# Designing a minibinder against BgtE-5665

The target is BgtE-5665 from Blumeria: MKTFQIASIVAVLSFLKPIVAKKLFYCGPAEVSVEHVDSVAKYLWTHKIWTYQSDHEGAFPHYYGESDYGELRKFPLLPSGFVWTFGSFNHYVVSNEKGDYIKLYYVGTDGTVECDIPRD

The starting design is a 73-residue minibinder: QNSDDYMQMSYEELKRLAENGGADEEMYEVMLKVAERYMEMYEELGEDDPFGQMFLMQYQMLLELMELILQNQ

Computed backbone of the complex, before any changes:
Amino acid sequence: MKTFQIASIVAVLSFLKPIVAKKLFYCGPAEVSVEHVDSVAKYLWTHKIWTYQSDHEGAFPHYYGESDYGELRKFPLLPSGFVWTFGSFNHYVVSNEKGDYIKLYYVGTDGTVECDIPRD
Amino acid sequence: QNSDDYMQMSYEELKRLAENGGADEEMYEVMLKVAERYMEMYEELGEDDPFGQMFLMQYQMLLELMELILQNQ
Repeated sequence: MKTFQIASIVAVLSFLKPIVAKKLFYCGPAEVSVEHVDSVAKYLWTHKIWTYQSDHEGAFPHYYGESDYGELRKFPLLPSGFVWTFGSFNHYVVSNEKGDYIKLYYVGTDGTVECDIPRD
Repeated sequence: QNSDDYMQMSYEELKRLAENGGADEEMYEVMLKVAERYMEMYEELGEDDPFGQMFLMQYQMLLELMELILQNQ
């Protein structure tokens, strides 16, 4: 009789739905959270926090360029969901101050790739 | 090849290594270094700053992973 096992599966699925709020997607080899991208995009525009330097690129955030959305800045992103503070990175975010321009990039061996951030 | 590569892993990979006894001393020491930096940022920004609260939360997450590493060695 397999009714016990079916009931257990249903109970587990019922408890999972209220907690899973983060939307994940692949950017290169890593799974990245949309919420983390948006957090980093906002964080990089604060004047109170400047990280020290990467071994390769110096202190962040960096000036990235000018656009129809205004000034753009660059800041590293860690797929772990933790905020980058030092060291190497293979992902970075580019955003404007208003927050209506946000891009995610992966630096691969064959060059830099823009990742598609899923938006509802 | 150094300690920096651990923080590029996904959170699920970090947690799995910590829970399964797969983490090593280097991973623990990287997490400690990052946690110390987060506490410094929290102290600079203060408890009323939203990013201060973020760094405190991520500090606590790192401490929990580090405790899991010690528990499962």

All structures and outcomes here are computed, so every statement about binding is a prediction rather than a measurement.

## Step 1: D4E + Q58H

For the binder carrying D4E + Q58H, predicted association with the target is disfavored relative to the starting design. Binder D4, in helix 1, hydrogen-bonds to the backbone of target S88 and lies against G87, whereas the longer glutamate only grazes G87. In helix 4, binder Q58 hydrogen-bonds to the backbone of target G81 and V83. Histidine keeps the packing on target F82 but loses those bonds, and the pose shifts. A flexible amide probably suits this loop backbone better than a ring, although either mutation could be responsible.

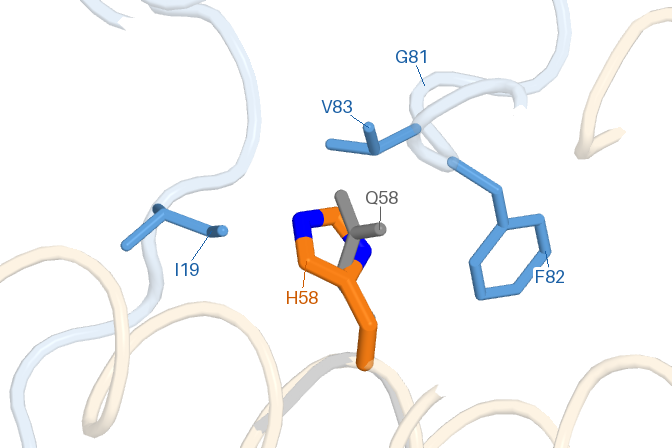
Q58H near target G81, F82 and V83, with the old binder laid onto the new pose, the old side chain in gray, the new one in orange and target residues in blue. The close-ups each come from a single predicted structure, whose polar contacts are dashed; a bond that most other predictions lack is treated as absent in the text.

## Step 2: Y38H

The Y38H variant is predicted to bind more strongly than the starting design. Binder Y38, in helix 3, packs against target F82, V83 and T85 and hydrogen-bonds to the V83 backbone, while the smaller histidine only brushes these residues. Binder Q8 gains a bond to the backbone of target S88, but loses contacts with F89 and N90, and binder M7 loses its bond to target S80. The contacts do not explain the improvement. Y38H is carried forward.

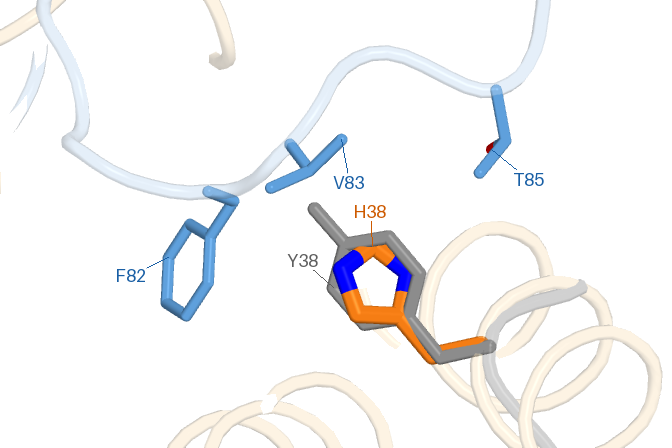
Y38H beside target F82, V83 and T85, with the old binder laid onto the new pose.

## Step 3: F51N + Q58V

F51N + Q58V is expected to leave the binder holding the target less tightly than the best design so far. Binder F51, in helix 4, packs against target K42, Y43 and T46. Asparagine still touches Y43 and hydrogen-bonds to T46, but offers much less nonpolar surface. Valine at binder position 58 retains contact with target F82, yet its side chain cannot hydrogen-bond to the loop backbone. The pose shifts, and both losses may contribute.

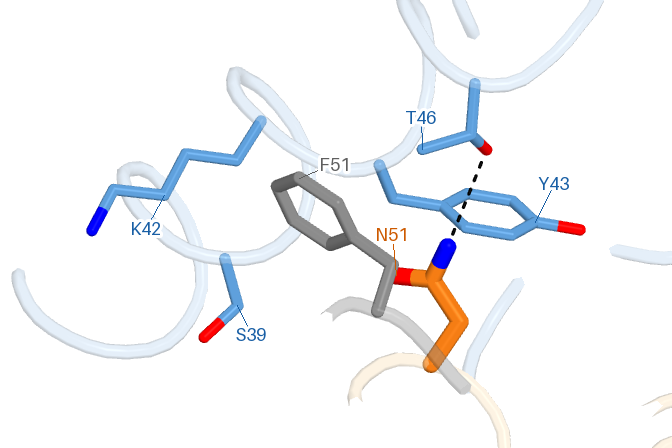
F51N among target S39, K42, Y43 and T46.

## Step 4: K33R + E44F

With K33R + E44F, modelled association is favored over that of the best design so far. Both sites lie in helix 3. Arginine at binder position 33 rests on target F86, as lysine did. Binder E44 has no steady target contact, whereas phenylalanine packs against target K48. An aromatic ring can cover the nonpolar stem of a lysine, which is a plausible source of the gain, though the mutations are not tested separately. Both are kept.

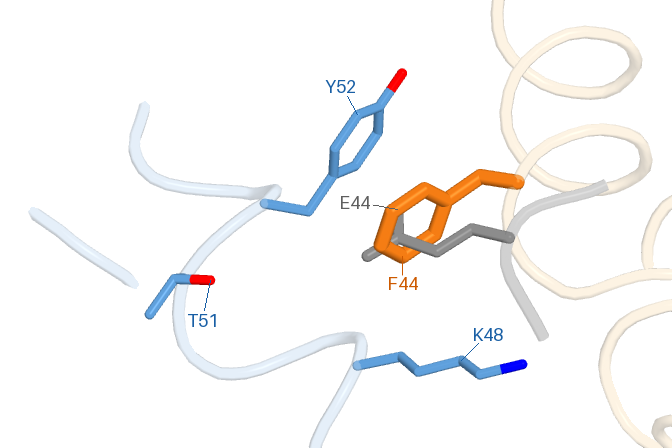
E44F near target K48, T51 and Y52.

## Step 5: K15Q + L45D

The K15Q + L45D variant has far weaker predicted binding than the best design so far. In helix 2, glutamine removes the positive charge of binder K15 from near target K17, which should be harmless in itself. Binder L45, in helix 3, packs on target K48 and hydrogen-bonds to it through the backbone. Aspartate gives up both interactions for a bond to target H47. The likelier cause is this exchange of nonpolar packing for a short, charged side chain.

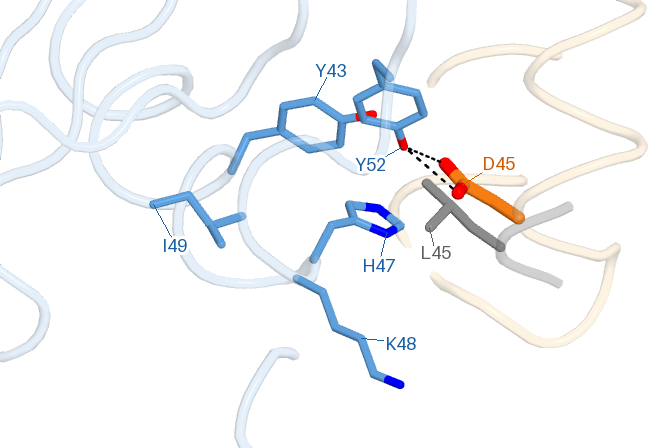
L45D with target Y43, H47, K48, I49 and Y52.

## Step 6: M7Q + S10N

M7Q + S10N probably loosens the computed binding relative to the best design so far. Binder M7, in helix 1, packs against target L78 and F82 and shares a backbone hydrogen bond with S80. Glutamine keeps L78 and bonds to the F86 backbone, but loses F82 and S80. At binder loop position 10, serine and asparagine alike only skim target E31, P79 and S80. This points toward a polar amide being a poor substitute for methionine among hydrophobic neighbors.

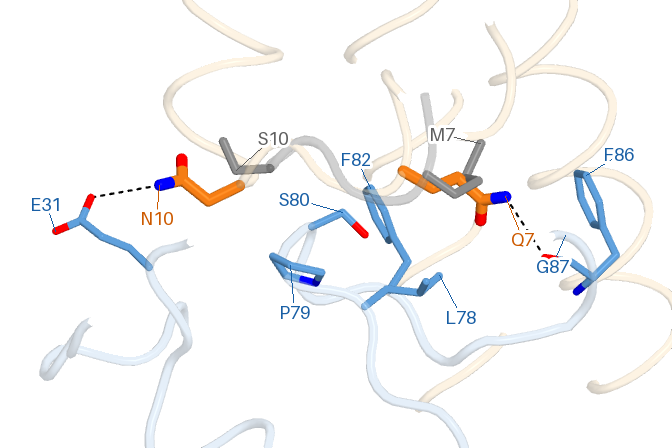
M7Q + S10N near target E31, L78, P79, S80, F82 and F86.

## Step 7: M54H + F55N

For the binder carrying M54H + F55N, predicted association is strongly disfavored relative to the best design so far. In helix 4, binder M54 packs on target V83, and binder F55 on target Y43, V83 and T85. After mutation the pose shifts: the histidine lies against target E35 and H36, and the asparagine bonds to S39. Binder V34 and R37 also leave target F86, although helix 1 picks up contacts there. Making both residues polar appears to remove a hydrophobic anchor that positions the binder.

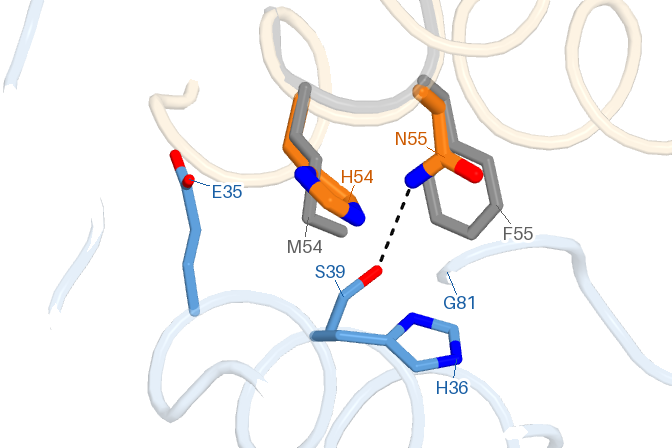
M54H + F55N with target E35, H36, S39 and G81, the old binder laid onto the new pose.

## Step 8: F51Y

Predicted binding of the F51Y variant is on par with that of the best design so far. Tyrosine preserves the packing on target Y43 and T46 while losing K42, and binder D49 gains a salt bridge with target K48. The retained ring seems sufficient here, with no net benefit from the hydroxyl. F51 stays.

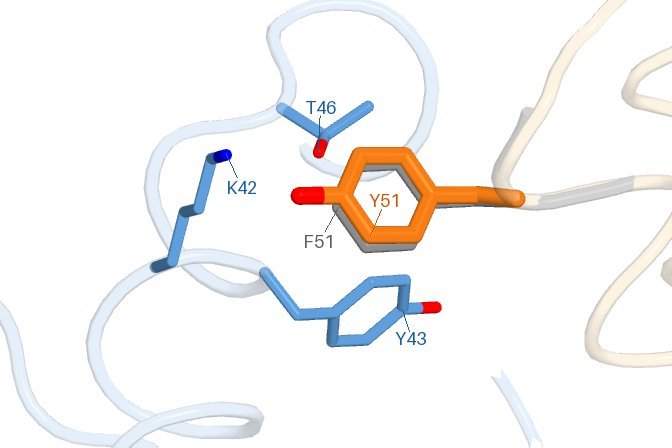
F51Y beside target K42, Y43 and T46, with the old binder laid onto the new pose.

## Step 9: F51R + F55I

F51R + F55I is expected to leave the binder attached far less tightly than the best design so far. The two binder phenylalanines flank target Y43, with F51 also reaching K42 and T46, and F55 reaching V83 and T85. The variant cannot be placed reliably, so its contacts are unknown. Arginine brings positive charge toward target K42, and isoleucine lacks the broad face of a ring, but these are only possible explanations.

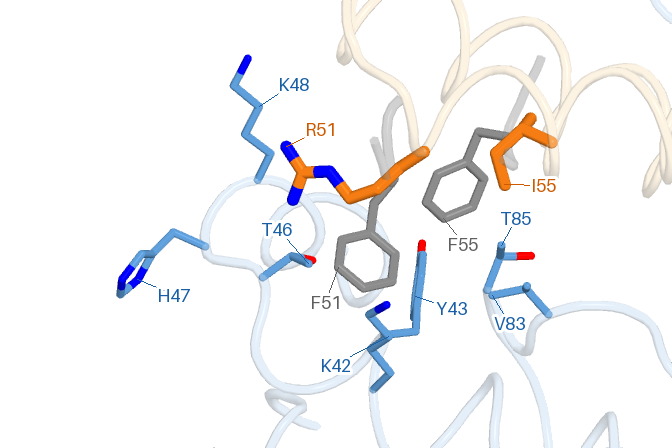
F51R + F55I with target K42, Y43, T46, K48, V83 and T85.

## Step 10: E64L

With E64L, modelled association is comparable to that of the best design so far. Binder E64, in helix 4, scarcely reaches target L13, while leucine packs against target I9, V12 and L13. Hydrophobic residues suit one another, but this N-terminal stretch lies outside the main site, and the added contact brings no evident advantage. The mutation is not retained.

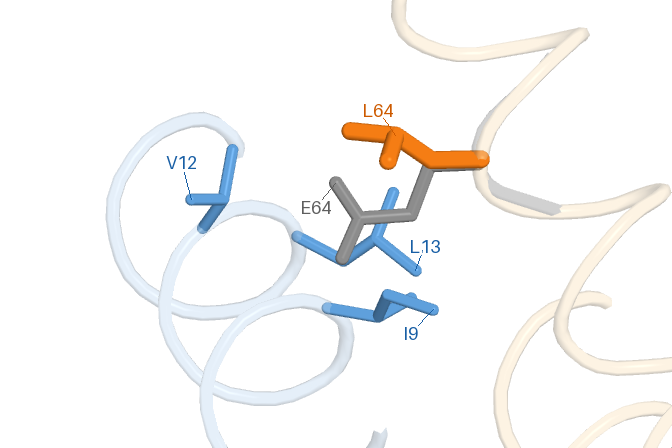
E64L near target I9, V12 and L13, with the old binder laid onto the new pose.

## Step 11: M41N + M61L

The M41N + M61L variant is predicted to bind more weakly than the best design so far. Binder M41, in helix 3, packs on target Y52, whereas the shorter, polar asparagine only grazes Q53 and T85. Leucine at binder position 61, in helix 4, maintains contact with target F82 and adds I19. Losing the methionine against Y52 is therefore the more plausible cause.

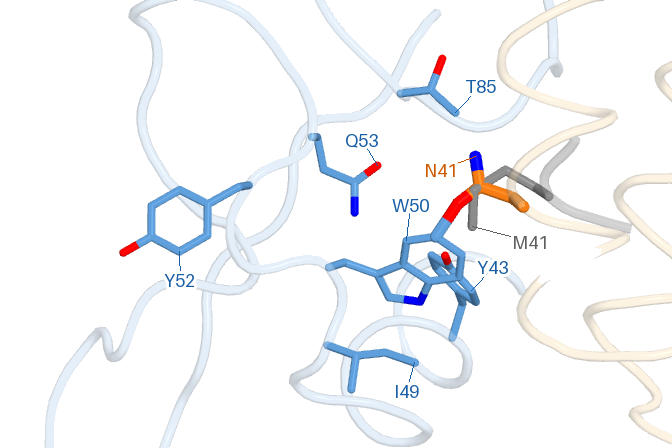
M41N among target Y43, I49, W50, Y52, Q53 and T85.

## Step 12: E40N + L62H

E40N + L62H probably leaves the binder with a far looser computed hold than the best design so far. Binder E40, in helix 3, hardly touches target Y52, and asparagine makes no steady contact. At binder position 62, in helix 4, both leucine and histidine pack on target F82. Contacts alone do not account for so large a drop, though burying a polar imidazole beside F82 may be costly.

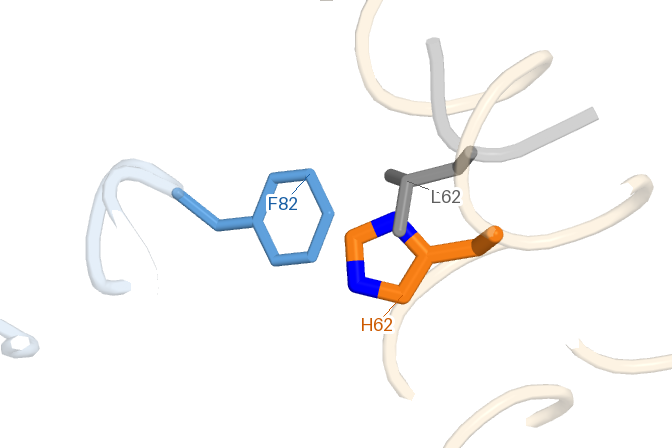
L62H beside target F82.

## Step 13: Y11W + F55Y

For the binder carrying Y11W + F55Y, predicted association is heavily disfavored relative to the best design so far. Tryptophan at binder position 11, in helix 2, packs on target F82 as tyrosine did, but binder L65 loses its contact there. Tyrosine at binder position 55 keeps target Y43 and V83 and adds a hydrogen bond to Y43, while losing T85. Both side chains grow, so crowding at either site is a reasonable inference.

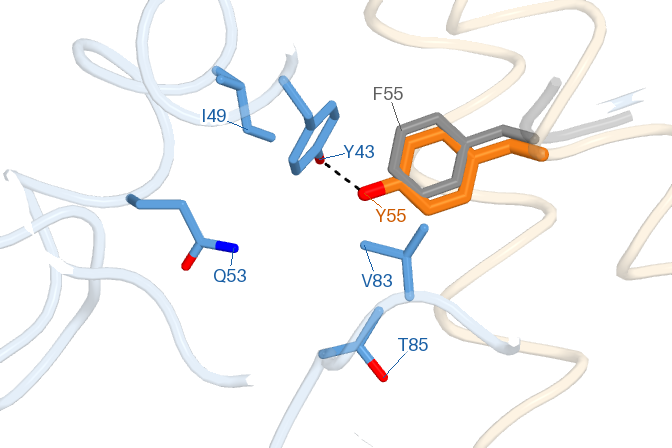
F55Y with target Y43, I49, Q53, V83 and T85.

## Step 14: S10T + V34M

The S10T + V34M variant shows stronger predicted binding than the best design so far. Threonine at binder position 10 remains at the fringe of target E31, P79 and S80. In helix 3, binder V34 contacts target F86, while the longer methionine reaches both F82 and F86. Binder M7 also gains F86, and binder Q8 engages target N90. Fuller packing between the phenylalanines may explain the gain, though S10T could contribute. Both mutations are carried forward.

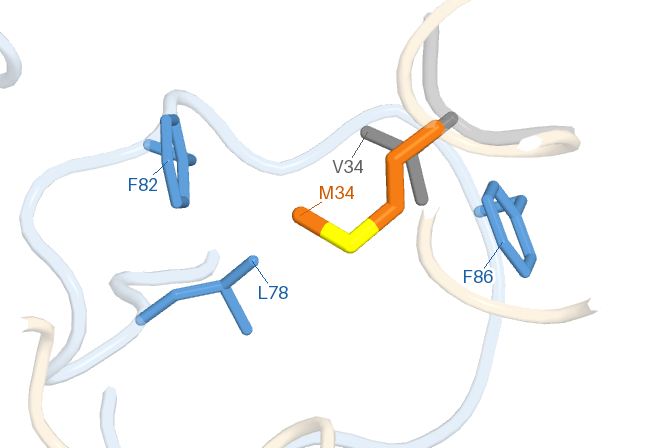
V34M near target L78, F82 and F86.

## Step 15: H38Y + F44E

H38Y + F44E is expected to leave the binder gripping far less tightly than the best design so far. Both mutations restore starting residues. Tyrosine recovers its packing on target F82, V83 and T85 and its bond to the V83 backbone. Glutamate, despite its complementary charge, only brushes target K48, whereas binder F44 packs on both K48 and Y52. Binder M7 and Q8 also lose their newly gained contacts. The result agrees with steps 2 and 4 without separating the two positions.

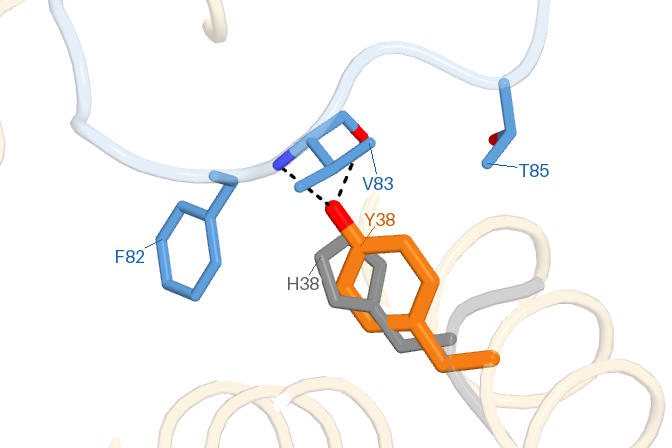
H38Y beside target F82, V83 and T85.

## Step 16: R33Y + H38M

With R33Y + H38M, modelled association is strongly disfavored relative to the best design so far. Tyrosine replaces arginine against target F86, and methionine, like histidine, only lightly touches target F82 and V83. The clearer losses lie nearby: binder R37 gives up target F86 and its bond to the T85 backbone, and binder M41 leaves target Y52. Either mutation may disturb how helix 3 sits.

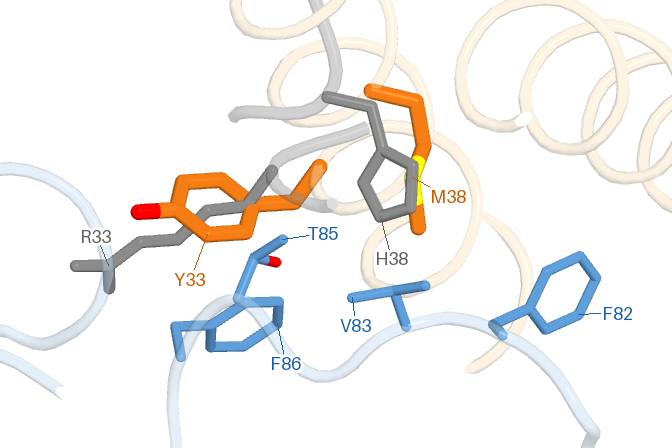
R33Y + H38M with target F82, V83, T85 and F86.

## Step 17: R37S + E64W

The R37S + E64W variant is predicted to bind about as well as the best design so far. In helix 3, serine loses the arginine's packing on target F86 but still touches and hydrogen-bonds to T85. Binder H38 gains a bond to the target V83 backbone, perhaps compensating. Neither glutamate nor tryptophan at binder position 64 makes steady target contact. Neither mutation is kept.

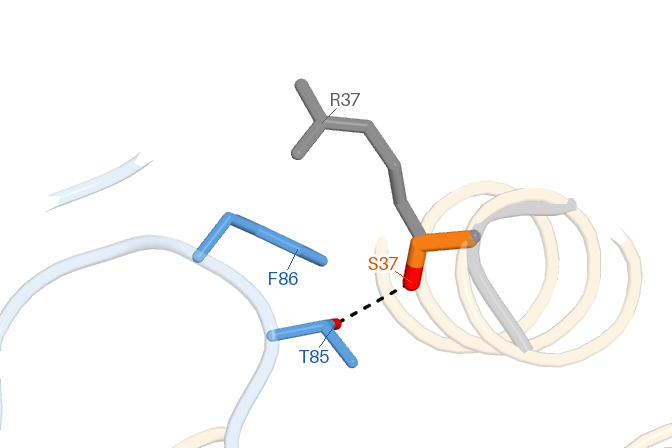
R37S beside target T85 and F86, with the old binder laid onto the new pose.

## The final design

The best design overall comes from step 14 and carries S10T + K33R + V34M + Y38H + E44F. Its interface is modelled with confidence, and its predicted binding is far stronger than that of the starting design.

The final sequence is: QNSDDYMQMTYEELKRLAENGGADEEMYEVMLRMAERHMEMYEFLGEDDPFGQMFLMQYQMLLELMELILQNQ

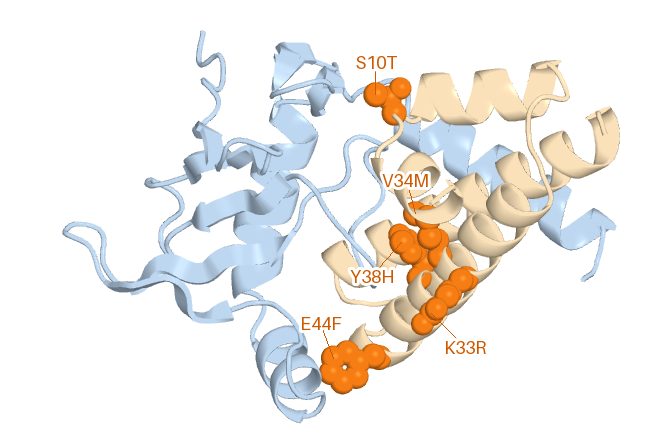
The final complex, with the target in pale blue, the binder in pale orange and side chains that differ from the start as orange spheres.

## What the target wants from a binder

The predictions favor a largely hydrophobic surface around the target loop bearing F82, V83 and F86. Binder Y11, M34, M61, L62 and L65 surround target F82, while binder M7, R33, M34 and R37 cover target F86. Binder Q58 supplies an amide for the backbone of target G81 and V83, and binder D4, Q8 and M9 add hydrogen bonds along the same loop. At binder position 38, histidine is preferred to tyrosine despite its lighter contact.

Against the target's helical patch, the predictions favor phenylalanine or tyrosine at binder position 51 and phenylalanine at 55, both on target Y43, with binder M54 on nearby V83. Binder M41, F44 and L45 provide nonpolar cover for target Y52 and K48. Binder positions 37 and 64 appear tolerant.

The predictions disfavor polar or charged replacements at binder positions 7, 41, 44, 45, 51, 54, 55 and 62, loss of the amide at 58, and larger rings at 11 and 55. These cautions come from paired mutations, so individual effects remain uncertain. Overall, the models favor preserving snug nonpolar packing over trading it for an extra hydrogen bond.